# Designing a minibinder against a metalloendopeptidase

How can a small protein hold a surface that mixes oily and charged groups? This site, on a metalloendopeptidase from Anthoathecata, sets aromatic and aliphatic side chains among lysines, arginines and acids. A binder has to cover the nonpolar parts while leaving charges either paired or in water.

The target sequence: MRKFVLVCMCIVFQTSKALPAKKMVVEGDILVTKNVAEFMVGSGRKRKAMKGDIMQWEGGIIPYSISSDIEPQVRQIIDNSFKVYELKTCLKFVPAKTTDSDYIHFIKDKGCYSAIGRQGGEQVISIGDGCQTQMHVLHELMHGIGFFHEQSRFDRELYVNILWWNIADDAFKNFASYDHGKLDTLGAPYDKHSILHYNNKAFSKYGDNTIESIDNPEEELGGESLSDIDIQQINKLYNCNL

The starting binder, 69 residues long: MDAEILLEARRALMRRRGYKIDPDNSVRYDPEEEEFIITINGREYIIESSNPFDAYAAFELILDIAKNE

Predicted complex (target, then binder):
Amino acid sequence: MRKFVLVCMCIVFQTSKALPAKKMVVEGDILVTKNVAEFMVGSGRKRKAMKGDIMQWEGGIIPYSISSDIEPQVRQIIDNSFKVYELKTCLKFVPAKTTDSDYIHFIKDKGCYSAIGRQGGEQVISIGDGCQTQMHVLHELMHGIGFFHEQSRFDRELYVNILWWNIADDAFKNFASYDHGKLDTLGAPYDKHSILHYNNKAFSKYGDNTIESIDNPEEELGGESLSDIDIQQINKLYNCNL
Amino acid sequence: MDAEILLEARRALMRRRGYKIDPDNSVRYDPEEEEFIITINGREYIIESSNPFDAYAAFELILDIAKNE
């Protein structure tokens, strides 16, 4: 009754041909790099395994470039999304210079995806068909600055119920929980309305809810903009309010 | 929880998906530590949960990551 499927967002090409084994997307939009994988396969809350940690952008300054394939309308959405982060946090998005080794390159690929935090070198954020809204860009940017999905926190079971029977056959892995590294030490409360929280129907087999608030099953989960807690976490992680 | 029952439920679900189950890949429950132990390709992974669905989600994620390496 539970299931397993290919995550189509791991595929760079539109064909059914298998992509190189090095590119994998899970949870719909998280690009699994080597260091991201170490968090996802971690040994749990009781164990102190040696792990890498997420990498922050130095000084909160994020160099970027935008592929010529990105339509002008979408470029404007990206620019507006930078302004939201710059208004509410100490982060700055600057056009990459030739001397910048680490930067985000926005591309138009299949769907939306991002790695978690600074990866070293050029790293992509895809803003593709079906996800070219400000909400999606704000969401992917929050991954790119270092945050996992909210419902993959170890403490999620105190706040939400996973309705495993309603999850699509290939999507159980998208509901794993794992260690978020130093993010777990920020002390932020679980945020059912984080821009990084799934909505109630994420990966639904037939349109039924797959995740619900424990206290109020009718509550709409997720957010369309940065929540106050999203902003607080970013500012703690980047020391914006010292 | 009975680790054999969990293991059999997992095998049945994987076969329904058409996935070949490697006998060297396993899930078992340690009631003293209240955790699942997942073995994939000779490596052990600890899932600190008493919920078998958490263990199954982690198993599928770890298995996919291991295949991609």
């Amino acid at each position: 009754m539970r299931k397993f499927v290919l995550v189509c967002m791991c595929i760079v090409f539109q064909t059914s041909k298998a992509l190189p084994a090095k590119k994998m997307v899970v949870e719909g939009d998280i690009l699994v790099t080597k260091n991201v994988a170490e968090f996802m396969v971690g040994s749990g809350r009781k164990r102190k395994a040696m792990k890498g940690d997420i990498m922050q952008w130095e000084g909160g300054i994020i160099p970027y470039s935008i592929s010529s394939d990105i339509e002008p309308q979408v470029r404007q959405i990206i620019d507006n999304s930078f302004k939201v982060y710059e208004l509410k946090t100490c982060l700055k998005f600057v056009p990459a210079k030739t001397t910048d080794s680490d930067y985000i390159h926005f591309i138009k690929d299949k769907g939306c995806y991002s790695a978690i935090g600074r990866q070293g070198g050029e790293q992509v954020i895809s803003i593709g068909d079906g996800c070219q809204t400000q909400m999606h860009v704000l969401h992917e940017l929050m991954h790119g600055i270092g945050f996992f999905h909210e419902q993959s926190r170890f403490d999620r079971e105190l706040y939400v119920n996973i309705l495993w029977w309603n999850i699509a056959d290939d999507a159980f892995k998208n509901f794993a929980s794992y260690d978020h590294g130093k993010l777990d030490t920020l002390g932020a409360p679980y945020d059912k309305h984080s821009i990084l929280h799934y909505n109630n129907k994420a990966f639904s087999k037939y349109g039924d809810n797959t995740i619900e608030s424990i206290d109020n099953p009718e509550e709409e989960l997720g957010g369309e903009s940065l929540s106050d807690i999203d902003i607080q976490q970013i500012n703690k992680l980047y020391n914006c309010n010292l | 929880m009975d680790a054999e029952i969990l293991l059999e439920a997992r095998r049945a679900l994987m076969r329904r998906r058409g996935y070949k189950i490697d006998p060297d890949n396993s899930v078992r429950y340690d009631p003293e530590e209240e955790e699942f132990i997942i073995t994939i390709n000779g490596r052990e992974y600890i899932i600190e949960s008493s919920n078998p669905f958490d263990a199954y989600a982690a198993f599928e994620l770890i298995l996919d990551i291991a295949k991609n390496e």

All structures and outcomes here come from computation, not measurement. Each mutant is compared with the reference, the best design up to that point. Replacements are always in the binder.

## 1. R16H, R17Y, E48R, N51I

Q: What do R16H, R17Y, E48R and N51I do together?

A: Computed binding goes far down. The binder's Glu48 hydrogen-bonds to the target backbone from Arg45 to Arg47. In the mutant's shifted pose, Arg48 gives up those bonds and lies against the target's Phe154, close to the like charge of its Lys48. That may be costly, but the other replacements could share the blame.

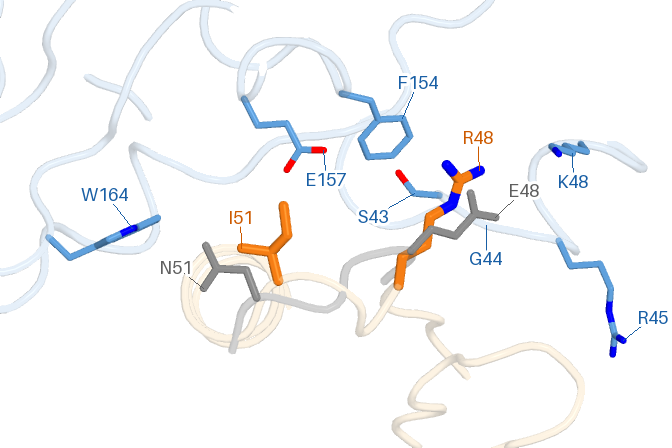
E48R and N51I near the target's Lys48, Phe154 and Glu157, with old side chains gray, new ones orange and target residues blue. In every panel, a dashed line is a polar contact in that particular model; the text follows the consensus of the predictions, so the two can differ.

## 2. E35L, Y56M, E60K, D64N

Q: How does a mutant with E35L, Y56M, E60K and D64N fare?

A: It takes a large predicted loss and has no reliable pose. In the reference, Glu60 and Asp64 of the second helix flank the target's Lys173, with Asp64 forming a salt bridge, while Tyr56 rests on the target's Phe172. Reversing one charge and neutralizing the other plausibly hurts.

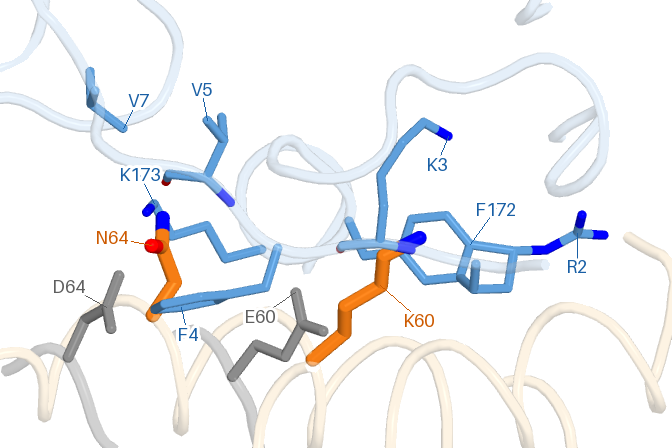
E60K and D64N laid onto the earlier pose, near the target's Phe172 and Lys173.

## 3. F53R

Q: What happens with F53R alone, in the second helix?

A: Predicted affinity is much lower, and the model cannot place the binder with confidence. Phe53 lies against the target's Trp164 and Trp165. A long, positive side chain apparently suits this aromatic spot poorly.

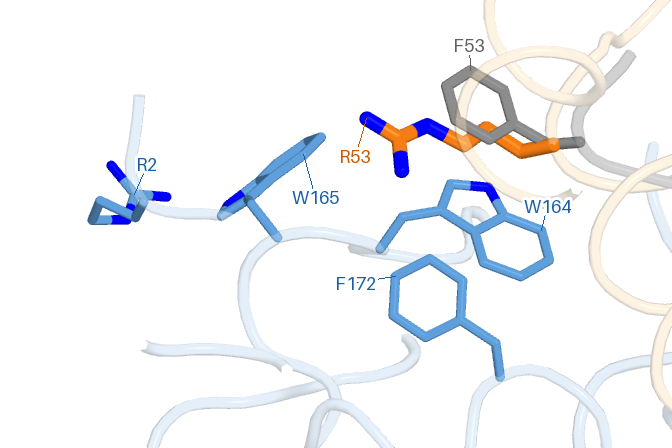
F53R with the target's Trp164, Trp165 and Phe172.

## 4. Y19F, E48D, Y56D, I62M

Q: And Y19F, E48D, Y56D and I62M?

A: Computed binding goes down steeply, leaving the pose uncertain. The shorter Asp48 may not reach the target backbone, and Asp56 offers the target's Phe172 a charge in place of a ring. Ile62, which touches the target's Val41, also changes, so no single cause emerges.

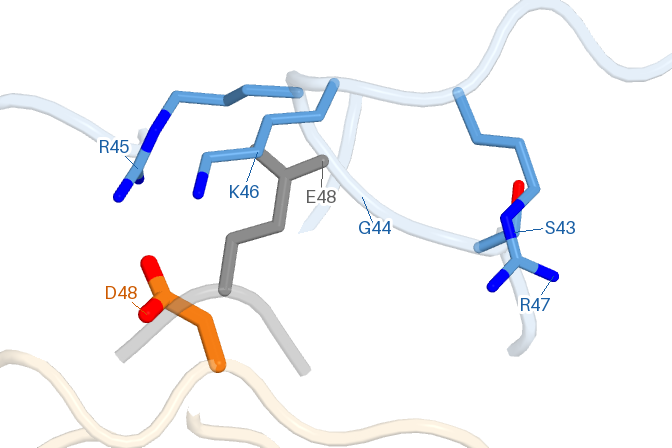
E48D laid onto the earlier pose, beside the target's Ser43 to Arg47.

## 5. Y19M, F53N, A58N, E69F

Q: What comes of Y19M, F53N, A58N and E69F?

A: They bring a predicted gain, and this mutant becomes the reference. The terminal Glu69 had no steady partner, whereas Phe69 covers the target's Val32, Thr33, Lys34 and Ala37. Asn58 hydrogen-bonds to the backbone of the target's Ser177, and as the pose shifts, the binder's Asp54 bonds to that serine too.

Asn53 sits against the target's Trp164 and Phe172, so this position does not require a ring. Met19 stays off the interface, and Tyr56 leaves the target's Phe172. The added nonpolar cover and hydrogen bonds are both plausible contributors, but neither is tested separately.

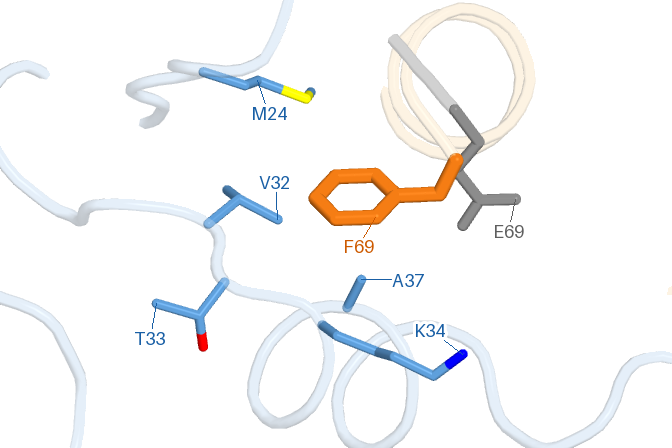
E69F with the target's Val32, Thr33, Lys34 and Ala37.

## 6. E44Y, S49A, N53K, F69K

Q: Where do E44Y, S49A, N53K and F69K lead?

A: To a heavy predicted loss, with no dependable pose. Glu44 and Ser49 only graze the target, so suspicion falls on the lysines. One removes the ring covering the target's Val32 and Ala37, and the other puts a positive charge at position 53, as F53R does.

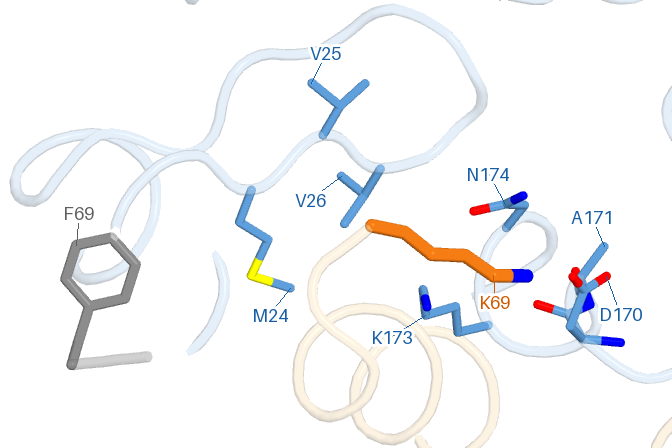
F69K laid onto the earlier pose, with the target's Met24, Val26 and Lys173 among the residues drawn.

## 7. R16Q

Q: Does the loop replacement R16Q matter?

A: Computed binding is essentially unchanged, and the reference stands. Arg16 only brushes the target's Asp169, and Gln16 has no steady contact. This charge seems dispensable.

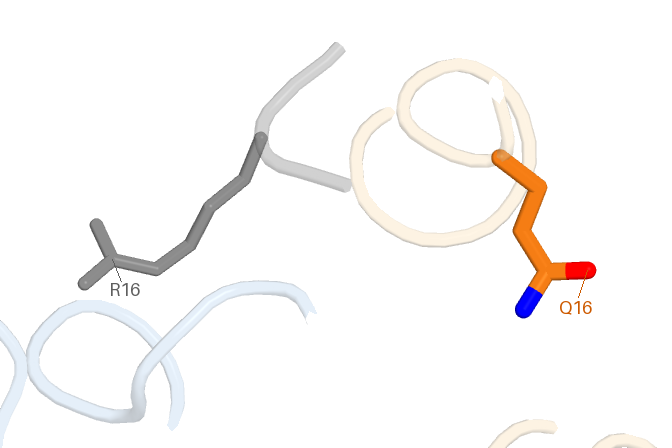
R16Q with the old binder laid onto the new pose and no target residue near enough to draw.

## 8. I65W, N68W

Q: What is the effect of I65W and N68W, late in the second helix?

A: Predicted affinity is far lower. Ile65 fits against the target's Met24, Ala37 and Val41, and Asn68 also touches Met24. Both tryptophans find contacts, but the pose shifts and Trp68 takes over the patch that Phe69 covered. The binder's Ala57 loses the target's Phe172, and Ile62 loses Val41. The extra bulk probably unseats the helix.

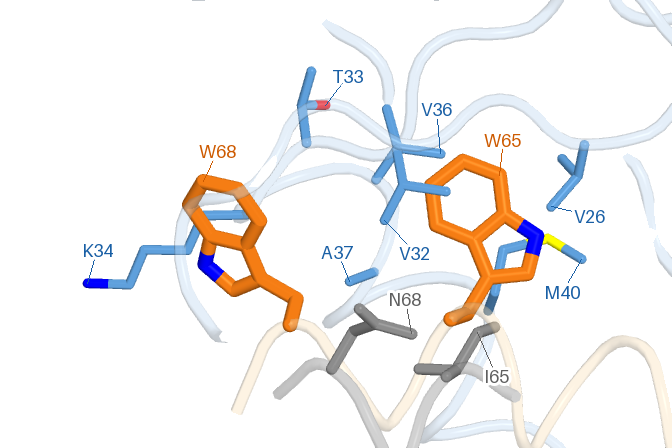
I65W and N68W with the target's Val26, Val32, Ala37 and Met40.

## 9. A57Q

Q: How does the interface respond to A57Q?

A: Computed binding goes down sharply, and no trustworthy pose remains. The methyl group of Ala57, in the second helix, nestles among the target's Trp164, Phe172 and Ala176. Glutamine is probably too large for that space, and perhaps too polar.

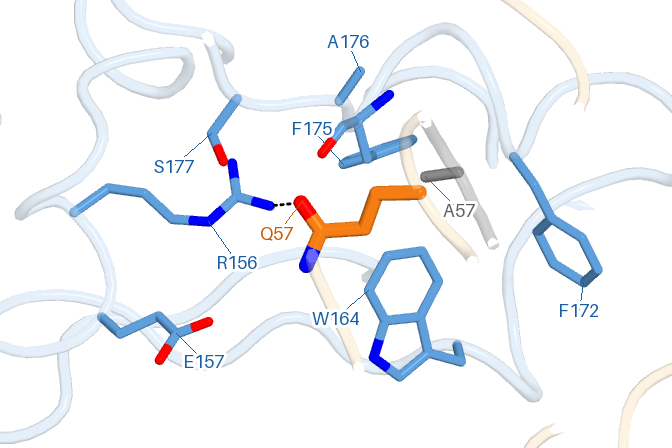
A57Q among the target's Trp164, Phe172 and Ala176.

## 10. A57V, D64G

Q: What about A57V with D64G?

A: The predicted loss is large, and the pose is unresolved. Valine is nonpolar but branched, and may crowd the same space. Glycine removes the salt bridge to the target's Lys173 and tends to loosen helices. Either could be responsible.

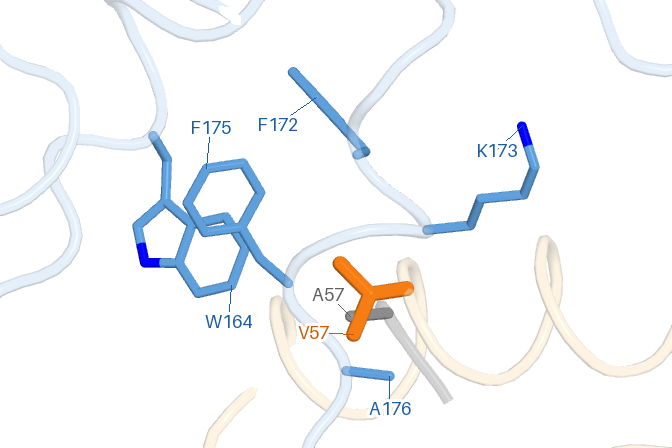
A57V beside the target's Trp164, Phe172 and Ala176.

## 11. L61E, I62L

Q: What follows from L61E and I62L?

A: Predicted affinity ends up much lower, with no convincing placement. In the reference, Leu61 contacts the target's Val26 and Tyr178, and Ile62 its Val41. Burying a glutamate there seems a likelier problem than exchanging isoleucine for its isomer.

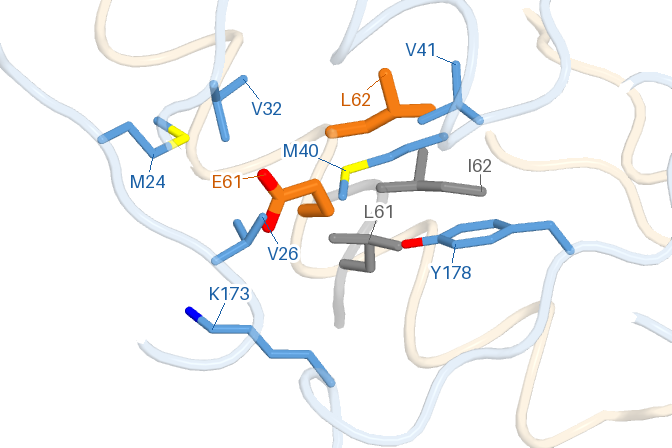
L61E and I62L near the target's Val26, Val41 and Tyr178.

## 12. L13S, I46L

Q: Do L13S and I46L make a difference?

A: There is no clear predicted gain or loss, so neither is kept. Position 13, in the first helix, has no steady target contact. Position 46, on the fourth strand, moves from the target's Lys46 to Arg47, and the binder's Arg10 picks up Phe172. This edge appears tolerant.

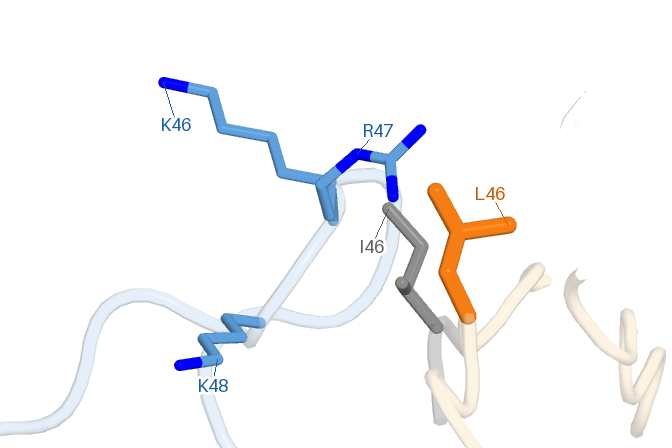
I46L beside the target's Lys46, Arg47 and Lys48.

## 13. R28Q, E44D, N51K, A57D

Q: How do R28Q, E44D, N51K and A57D work out?

A: Computed binding goes a long way down, and the pose is in doubt. Asp57 would press a charge against the target's aromatic rings, and N51K replaces a hydrogen-bond partner of the target's Glu157. The other two positions make little or no contact. Position 57 is again a suspect.

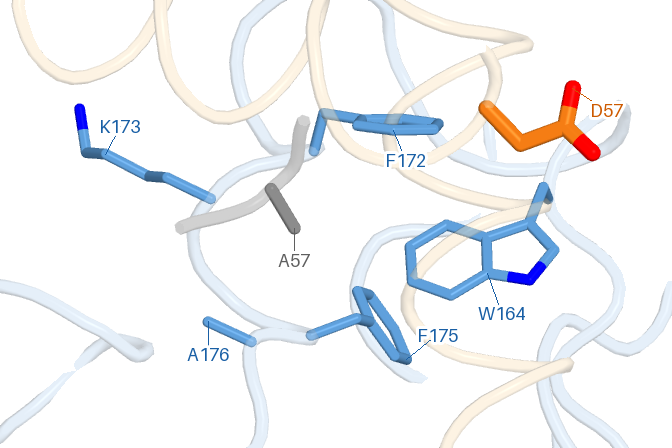
A57D laid onto the earlier pose, near the target's Trp164, Phe172 and Ala176.

## 14. E48L

Q: What does E48L do on its own?

A: Predicted affinity stays about level, and the reference is retained. In this reference, Glu48 lies near the like-charged Asp179 of the target, without its original backbone bonds. Leu48 instead touches the target's Phe154. Any importance of the acid in the starting design may therefore depend on that pose.

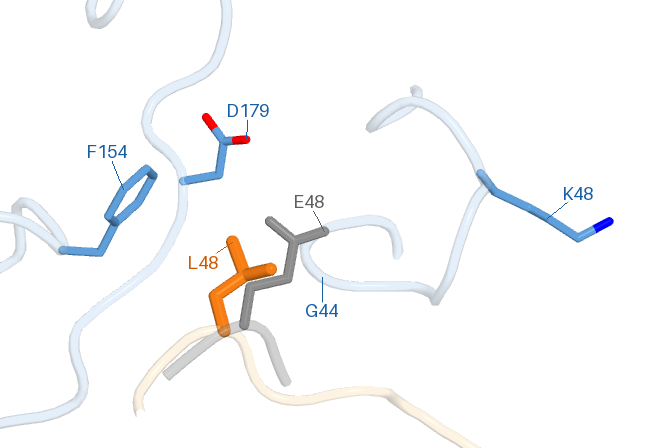
E48L with the target's Phe154 and Asp179.

## 15. Y45N, A57L

Q: What results from Y45N and A57L?

A: A large predicted loss results, without a credible pose. Y45N removes a strand residue's ring from the target's Val41 and Gly44, which may contribute. Still, every mutant that enlarges Ala57, whether polar or nonpolar, fares badly, suggesting a size limit.

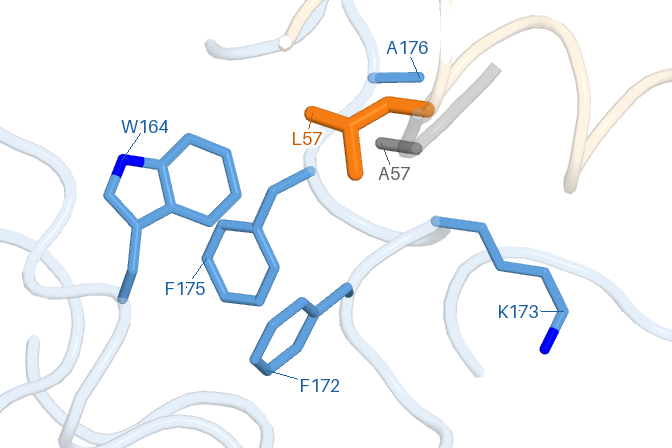
A57L near the target's Trp164, Phe172 and Ala176.

## 16. I46L, E60L

Q: What happens when I46L is paired with E60L?

A: Computed binding goes up, and both replacements enter the reference. Glu60 lay against the target's Lys173, whereas Leu60 packs against Phe172, as the binder's Arg10 and Tyr56 now do too. Leu46 only skims the target. Since I46L with L13S changes little, better cover of the aromatic ring is the likelier explanation, although E60L is never tested alone.

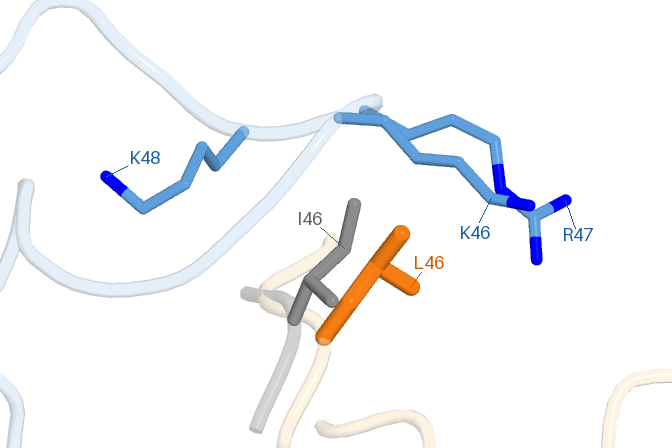
I46L with the target's Lys46, Arg47 and Lys48.

## 17. A9V

Q: What does A9V, in the first helix, change?

A: Predicted affinity is higher, making this the new reference. Neither side chain steadily touches the target. Elsewhere, the binder's Glu48 meets the target's Phe154, while its Arg17 loses both a salt bridge to Asp169 and an unfavorable approach to Lys205. The contacts do not clearly explain the gain.

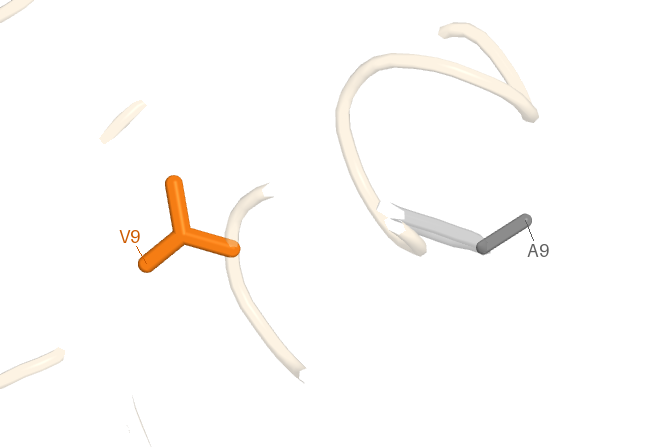
A9V with the old binder laid onto the new pose and no target residue within drawing range.

## What the target wants

The best design carries A9V, Y19M, I46L, F53N, A58N, E60L and E69F. Its computed binding is far above that of the start, and its interface is modelled with confidence.

Its sequence: MDAEILLEVRRALMRRRGMKIDPDNSVRYDPEEEEFIITINGREYLIESSNPNDAYANFLLILDIAKNF

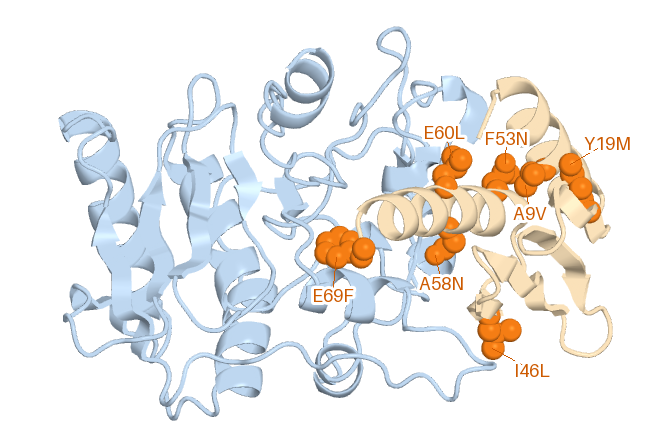
The whole final complex, with the target pale blue, the binder pale orange and side chains that differ from the start as orange spheres.

The predictions favor an interface carried by the binder's second helix and the terminal residue beyond it. Position 57 needs to be small, with alanine fitting among the target's Trp164, Phe172 and Ala176. Around it, Asn53, Tyr56 and Leu60 cover the target's Phe172. Medium-sized aliphatic residues at 61, 62 and 65 meet the target's Val41, and an aromatic ring at 69 covers its Val32 to Lys34 and Ala37.

The favored polar groups have specific partners on the target: Asp54 pairs with Arg156 and Ser177, Asn58 with the Ser177 backbone, Asn51 with Glu157, and Asp64 with Lys173.

The predictions argue most directly against glutamine at 57, arginine at 53, and paired tryptophans at 65 and 68. Less certainly, because several replacements come together, they disfavor other enlargements at 57, lysine at 53, 60 or 69, an acid at 61, and removal of Asp64.